Designing an antibody Fv against YaaA

The target is the S4 domain-containing protein YaaA, from the Terrabacteria group: MKTIYIHSEYITLGQLLKFAGIIRNGGEAKSYLATHEVKVNGEFDNRRGRKLRDGDQVFIDNKDFLIKNNVCTE

The starting Fv, with its heavy chain (HC) and light chain (LC) each numbered sequentially, is: VH: DVQLQESGPSLVKPSQTLSLTCSVTGDIDPDEYWSWIRKFPGNRLEYMGYVLSDGDAQYNPSLKSRISITRDTSKNQYYLDLNSVTTEDTATYYCANEELDYWGQGTLVTVSA VL: DIVLTQSPATLSVTPGNSVSLSCRASQSVLEFLHWYQQKSHESPRLLIKAADELESGIPSRFSGSGSGTDFTLSINSVETEDFGMYFCQQDVGVLSTFGGGTKLEIK

Backbone model:
């Protein structure tokens, strides 16, 4: 599980794709989400604007990501 | 493809609220967020913020105490309110889509007594 | 905030010559660095997206390169319609930011 540290209240699913390097072109976000399985906290959700907050778990690209807000816990 | 057009007053007095409307037509993506950007007389661009499809907004920290960006989804209209303006807020204001590949024509707002 | 520093601030060139414009980011923006042209009395126009992808309808004399923190916009054989402002823009962060711009003017 990869941890993604954010400095805002949330990031969107589309922003996660960019920040995690899953897409290389911001315009790819819509197509990627339409053709790949995405789960947020175990439930399917492929909305580009889906908000991801501290503690959210995202399954995408056969990997799990954990969202952590600006607090070092490791 | 989308078309964007800014509207609102071209002259605002200091201490008042600057209020602008962005009207969007065309093939509108319901998941898209919409942005406001301004260009100062010295040709500097400033990203002001955006509003998500659910009405939540993110703001440039330098403006956060004075700015509000809202939307009316039924009209495909997006609104900028900037409170307590000064002459330093004189700029050309643009609205744009999420990827910043579609821009309105821009509207010059002059803040003057 | 991700600060984008463009250099030079002003670049004077004789039409027909080639130029390069620099954009440097204060932290990595991966490939999410975009280039815009803005002529007098016009809205910004996207030239290059994702560091090196030429936007449809943009002349091939424009090209982009770089990744991470150092990016370049190149114009081969500048034409008179190319004079104006050039901006870089990042959108990897929650909020987009713009560079301070480079003014391309006739020598």
């Amino acid at each position: 599980m990869k941890t993604i540290y954010i400095h805002s209240e949330y990031i969107t699913l589309g922003q996660l794709l960019k920040f995690a390097g899953i897409i290389r072109n911001g315009g790819e976000a819509k197509s990627y989400l339409a053709t790949h399985e995405v789960k947020v906290n175990g439930e399917f959700d492929n909305r580009r604007g889906r908000k991801l907050r501290d503690g959210d778990q995202v399954f995408i690209d056969n990997k799990d990501f954990l969202i952590k807000n600006n607090v070092c816990t490791e | 493809d989308v078309q964007l057009q800014e509207s609102g007053p071209s002259l605002v007095k200091p201490s008042q609220t600057l209020s602008l409307t962005c009207s969007v037509t065309g093939d509108i993506d319901p998941d898209e967020y919409w942005s406001w950007i301004r260009k100062f007389p010295g040709n500097r661009l400033e990203y002001m913020g955006y509003v998500l499809s659910d009405g939540d907004a993110q703001y440039n920290p330098s403006l956060k105490s004075r700015i509000s960006i809202t939307r009316d989804t039924s009209k495909n209209q997006y609104y900028l309110d900037l409170n307590s303006v000064t002459t330093e807020d004189t700029a050309t204001y643009y609205c744009a889509n999420e990827e910043l590949d579609y821009w309105g024509q821009g509207t010059l707002v002059t803040v003057s007594a | 905030d991700i600060v984008l520093t463009q250099s030079p601030a002003t670049l004077s060139v004789t039409p027909g010559n080639s130029v390069s414009l620099s954009c440097r980011a204060s932290q990595s923006v991966l490939e999410f660095l975009h280039w815009y042209q803005q002529k007098s009395h016009e809205s910004p126009r996207l030239l290059i997206k994702a560091a090196d992808e030429l936007e449809s309808g943009i002349p091939s004399r424009f090209s982009g390169s770089g990744s991470g923190t150092d990016f370049t916009l190149s114009i081969n054989s500048v034409e008179t319609e190319d004079f104006g402002m050039y901006f870089c823009q990042q959108d990897v962060g929650v909020l987009s930011t713009f560079g301070g711009g480079t003014k391309l003017e006739i020598k």

Every structure and binding change below is a computed prediction, not a measurement.

Step 1. Relative to the starting design, our first incumbent, HC D56N is predicted to strongly disfavor complex formation. In CDR-H2, Asp56 lies against the target's Lys51 and forms a salt bridge with it. Asparagine, similar in shape but neutral, keeps only the packing. HC Gln58 gains a hydrogen bond to the backbone of target Tyr10, but this apparently cannot replace the charge pair. Asp56 stays.

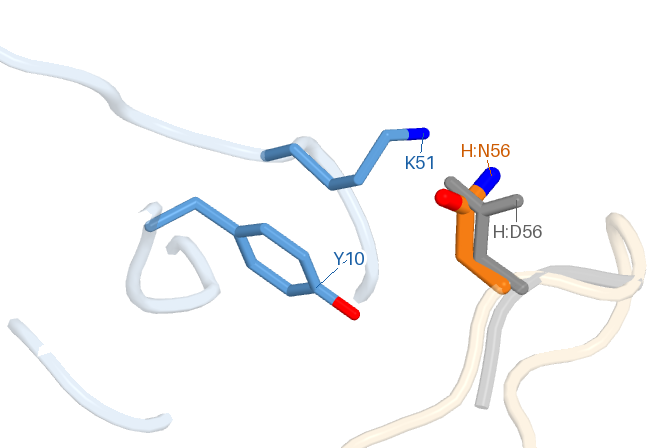
HC D56N near target Tyr10 and Lys51, with the old side chain in gray, the new one in orange and target residues in blue. Dashes in these pictures mark polar contacts in a single prediction; the discussion ignores those that don't recur across predictions.

Step 2. Should LC F32W be adopted, the target is expected to be held more weakly. Phe32, in CDR-L1, rests against target Lys18, Ile23, Arg24 and Asn25. Tryptophan keeps these contacts, reaches target Gly26 and hydrogen-bonds to the Lys18 backbone. The added contacts do not explain the loss, though the larger ring may fit awkwardly. The mutation is discarded.

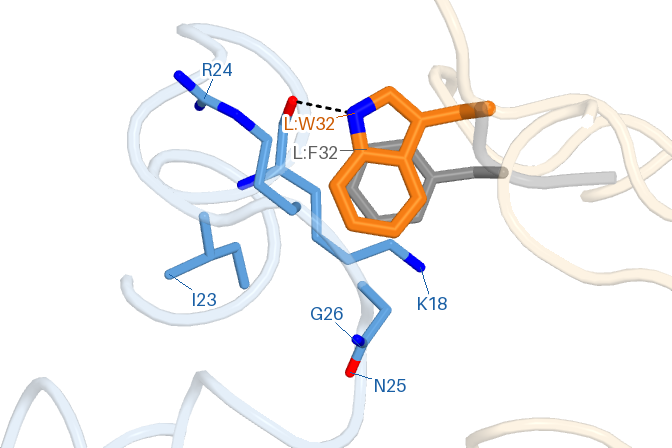
LC F32W beside target Lys18, Ile23, Arg24, Asn25 and Gly26.

Step 3. The HC Y50D/Q58M plus LC D91N variant is predicted to show much weaker binding than the incumbent. Beforehand, Tyr50 and Gln58 in CDR-H2 hydrogen-bond to target Gln15 and Tyr10, respectively, while Asp91 in CDR-L3 holds target Lys18 by a salt bridge and a backbone hydrogen bond. The variant cannot be placed reliably on the target. Disturbing these polar anchors together may be too much, but no single mutation can be blamed. The incumbent stands.

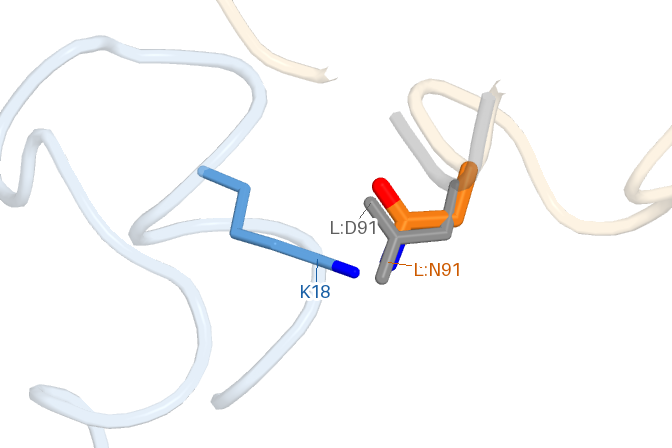
LC D91N and target Lys18, with the variant superimposed on the earlier design's pose.

Step 4. The HC D31E variant's modelled grip on the target is tighter than before. Asp31, in CDR-H1, leans on target Arg48. Glutamate keeps the negative charge and adds a methylene group, and it now contacts both Arg47 and Arg48 and hydrogen-bonds to the Arg48 backbone. Longer reach into this basic loop probably accounts for the gain. The variant becomes the incumbent.

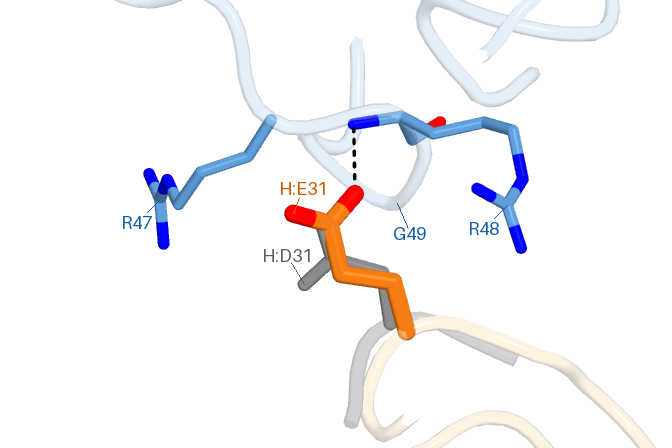
HC D31E beside target Arg47, Arg48 and Gly49.

Step 5. Introducing LC F32V raises the binder's predicted affinity. Valine keeps the ring's contacts with target Lys18 and Arg24 but gives up Ile23 and Asn25. LC Ala50 and Glu53 also let go of Asn25. Meanwhile, HC Glu99 in CDR-H3 settles against target Gly27 and hydrogen-bonds to the backbones of Gly26 and Gly27. Taken with the tryptophan result, this suggests that a compact side chain lets the rest of the binder seat better. F32V is carried forward.

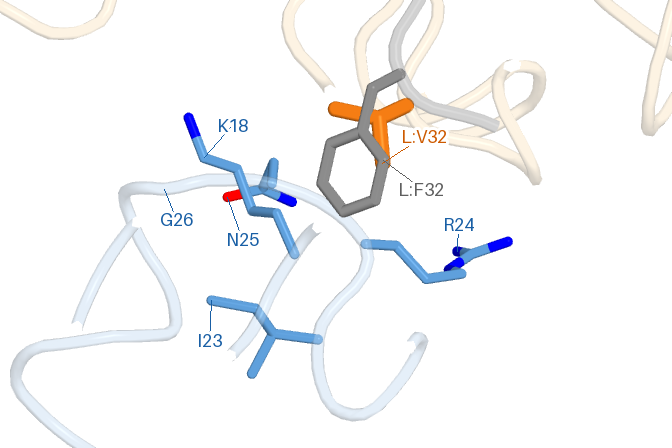
LC F32V beside target Lys18, Ile23, Arg24, Asn25 and Gly26.

Step 6. What LC E31Y/V32M/V94Q does in the model is reduce binding. Tyr31 still touches target Arg24 but cannot form the glutamate's salt bridge, and Met32 contacts the same residues as valine. In CDR-L3, Val94 only grazed the target, whereas Gln94 hydrogen-bonds to its Ser8 and Tyr10 backbone. LC Glu53 regains target Asn25, while HC Glu99 loses its bond to target Gly26. The losses may outweigh the new bonds, but the mutations' effects cannot be separated. None is kept.

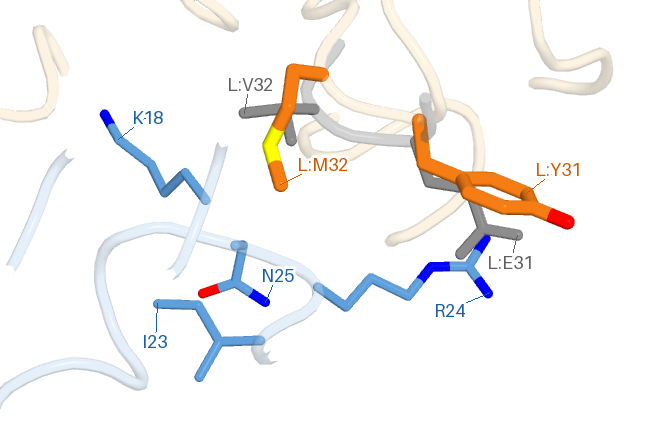
LC E31Y/V32M near target Lys18, Ile23, Arg24 and Asn25.

Step 7. Relative to the incumbent, LC V92F seems to leave predicted complex formation about unchanged. Val92, in CDR-L3, touches target Phe19, and phenylalanine extends that contact to Lys18. There appears to be room for a ring here, but little reward for it. Val92 remains.

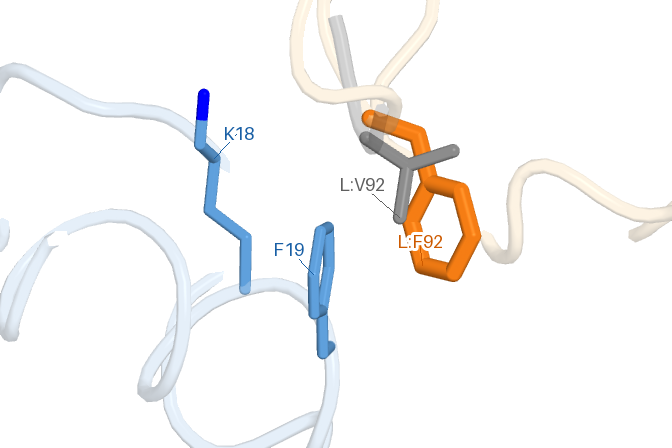
LC V92F beside target Lys18 and Phe19.

Step 8. Should HC D54N be adopted, the target is expected to be held far more weakly. Asp54, in CDR-H2, forms a salt bridge with target Lys51, which asparagine merely brushes. HC Leu52 gains contact with Lys51 and HC Gln58 engages target Tyr10 further, while HC Glu99 loses its packing on target Gly27. As in step 1, the missing charge is the likely cause, so Lys51 seems to need both aspartates. Asp54 is retained.

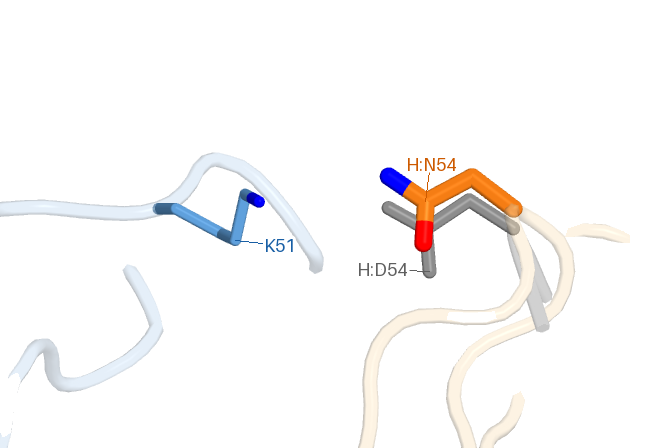
HC D54N beside target Lys51.

Step 9. The HC L52V variant is predicted to bind much more weakly than the incumbent. Leu52, in CDR-H2, rests on target Tyr10, but the shorter valine scarcely reaches Tyr10 or Lys51. LC Val94 picks up target Ser8, while HC Glu99 loses its packing on target Gly27. Valine is probably too small to fill this space, and we keep the incumbent.

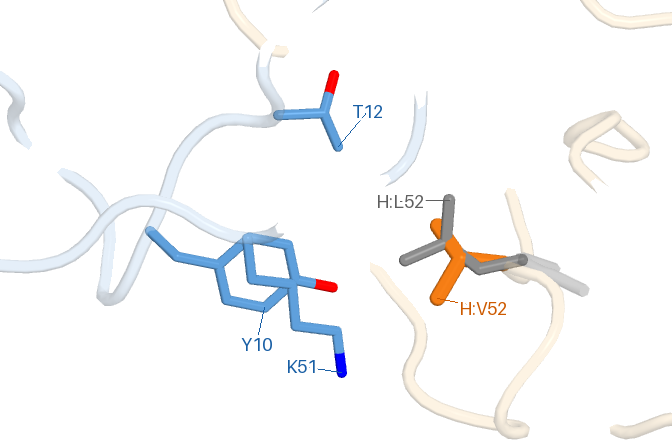
HC L52V near target Tyr10, Thr12 and Lys51.

Step 10. With HC L52F/S53P plus LC H34L, the computed grip on the target is tighter than before. Phe52 extends leucine's contact with target Tyr10 to Thr12 and Lys51. HC position 53 makes no lasting contact as serine or proline, and LC position 34, in CDR-L1, only skims the target either way. LC Lys49 and Val94 gain target Asn25 and Ile11, respectively, while HC Glu99 loses its bond to target Gly26 and LC Val92 leaves target Phe19. Fuller packing by the ring is plausible, but proline may also stiffen CDR-H2, and no mutation is tested alone. All three enter the incumbent.

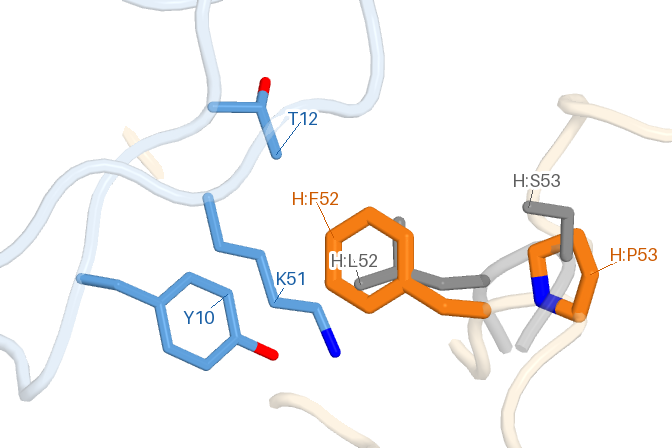
HC L52F/S53P near target Tyr10, Thr12 and Lys51.

Step 11. Introducing HC D29R sharply lowers predicted affinity. Asp29, in CDR-H1, forms a salt bridge with target Arg48. Arginine reverses that charge, and the binder adopts a different pose in which Arg29 only grazes target Tyr10. The lost bridge, perhaps compounded by repulsion, is the likely cause. Asp29 stays.

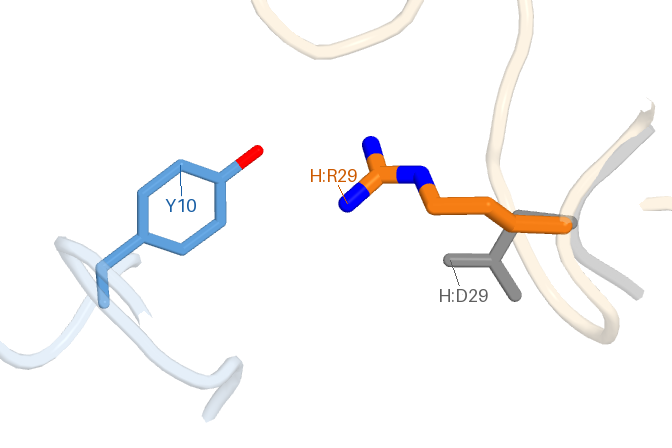
HC D29R near target Tyr10, with the old binder superimposed on the new pose.

Step 12. What HC D29Y does, according to the prediction, is greatly reduce binding. Tyrosine hardly touches target Lys30 or Arg48. The Asp29 salt bridge goes, as does one that HC Glu31 has by now formed with Arg48, although HC Glu99 makes a new one there. Since a neutral replacement also fares badly, losing the acid appears costly even without repulsion. The incumbent is unchanged.

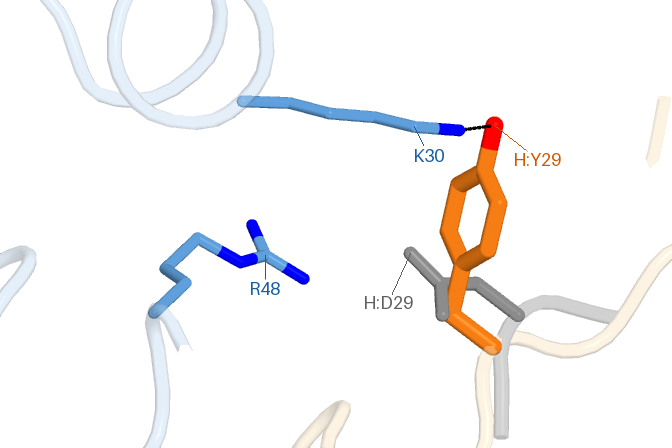
HC D29Y near target Lys30 and Arg48.

Step 13. Relative to the incumbent, HC E31R plus LC V32G/V94D is predicted to strongly disfavor complex formation. Arg31 puts a positive charge where glutamate paired with target Arg48. Gly32 removes the side chain that touched target Lys18 and Arg24, and Asp94 replaces a nonpolar contact with target Ser8 and Ile11 by a charge. No dependable binding mode emerges, so any of these could be responsible. All are dropped.

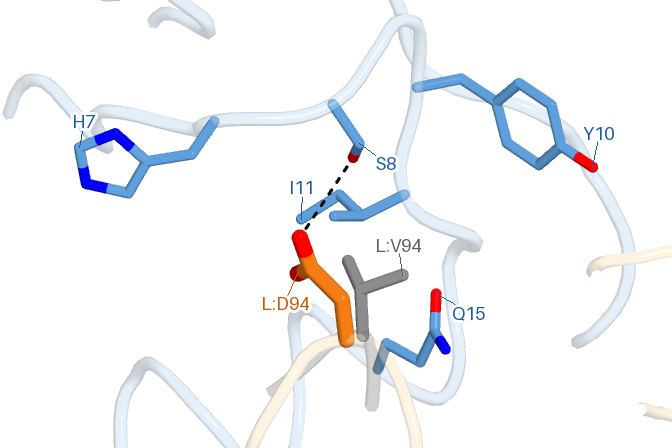
LC V94D near target His7, Ser8, Tyr10, Ile11 and Gln15.

Step 14. Should HC E31I/D56S/E98D be adopted, the target is expected to be held much more weakly. Glu31 and the CDR-H3 residue Glu98 both pair with target Arg48, and Asp56 pairs with target Lys51. The mutations remove two acids and shorten the third, and the model finds no convincing arrangement of the complex. This agrees with step 1, though the individual costs are unknown. We keep the incumbent.

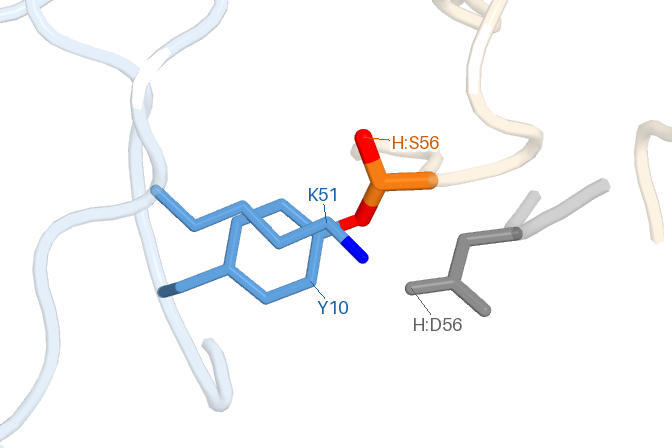
HC D56S near target Tyr10 and Lys51.

Step 15. The HC F52Y plus LC D52N/V94N variant is predicted to show far weaker binding than the incumbent. HC Tyr52 keeps target Tyr10 and Thr12 but loses Lys51. In CDR-L2, Asn52 reduces a salt bridge with target Arg24 to a hydrogen bond, while LC Asn94 only skims target Ser8 and Ile11, where valine packed. Each mutation gives something up, so the cost may be shared. None is carried forward.

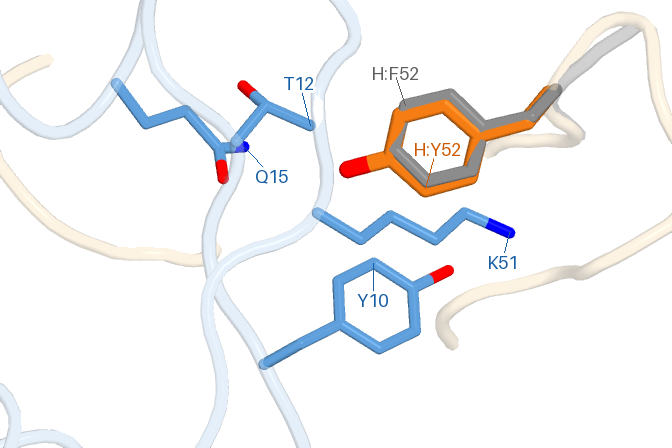
HC F52Y near target Tyr10, Thr12, Gln15 and Lys51.

Step 16. The HC Y50N variant's modelled grip is looser than before. Tyr50 hydrogen-bonds to target Gln15, whereas the shorter asparagine makes no persistent contact. HC Gln58 switches its hydrogen bond from target Tyr10 to Gln15, and HC Phe52 loses target Lys51. Tyrosine's reach seems to keep its neighbors with their own partners, and it is retained.

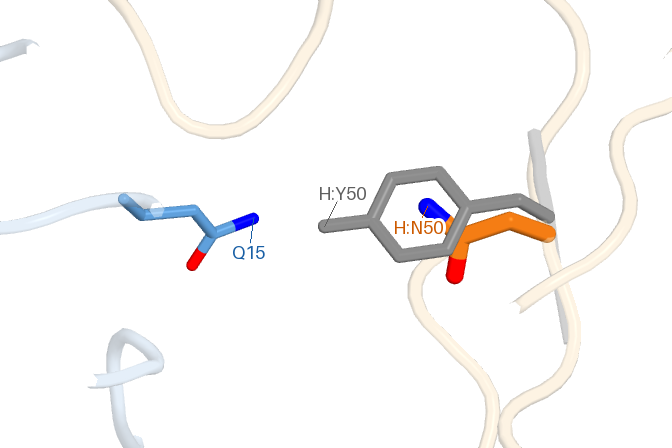
HC Y50N near target Gln15.

The best design is the step 10 incumbent, carrying HC D31E/L52F/S53P and LC F32V/H34L. It has a confidently modelled interface and is predicted to bind far better than the start: VH: DVQLQESGPSLVKPSQTLSLTCSVTGDIDPEEYWSWIRKFPGNRLEYMGYVFPDGDAQYNPSLKSRISITRDTSKNQYYLDLNSVTTEDTATYYCANEELDYWGQGTLVTVSA VL: DIVLTQSPATLSVTPGNSVSLSCRASQSVLEVLLWYQQKSHESPRLLIKAADELESGIPSRFSGSGSGTDFTLSINSVETEDFGMYFCQQDVGVLSTFGGGTKLEIK

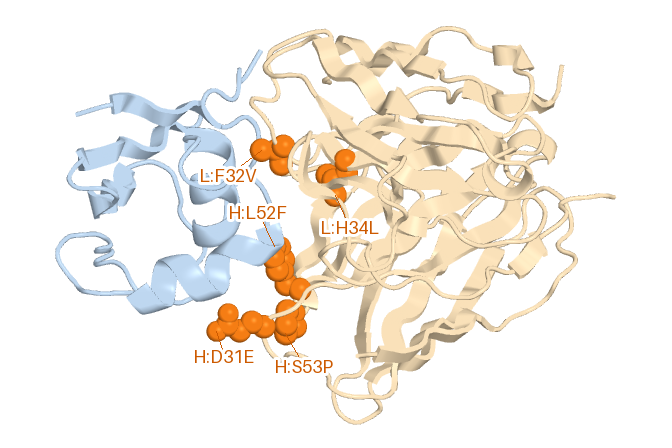
The final complex, with the target in pale blue, the binder in pale orange and side chains that differ from the start as orange spheres.

Against this target, the predictions favor acids that meet its basic residues. Target Lys51 calls for both HC Asp54 and Asp56. Target Arg48 pairs with HC Asp29, Glu31 and Glu98, with glutamate preferred over aspartate at position 31. LC Asp91 serves target Lys18, and LC Asp52 and Glu53 serve target Arg24, although these pairings are not tested individually.

Around the charges, the predictions favor side chains sized to their sites. HC position 52 suits a large hydrophobic residue against target Tyr10 and Thr12, while LC position 32 suits a compact valine against target Lys18 and Arg24. HC Tyr50 supplies the reach to hydrogen-bond with target Gln15, leaving HC Gln58 to engage target Tyr10.

They argue against neutralizing the acids at HC 29, 54 or 56, reversing the charge at HC 29, shortening HC 50 or 52, and putting a bulky ring at LC 32. Extra contacts alone do not ensure stronger predicted binding.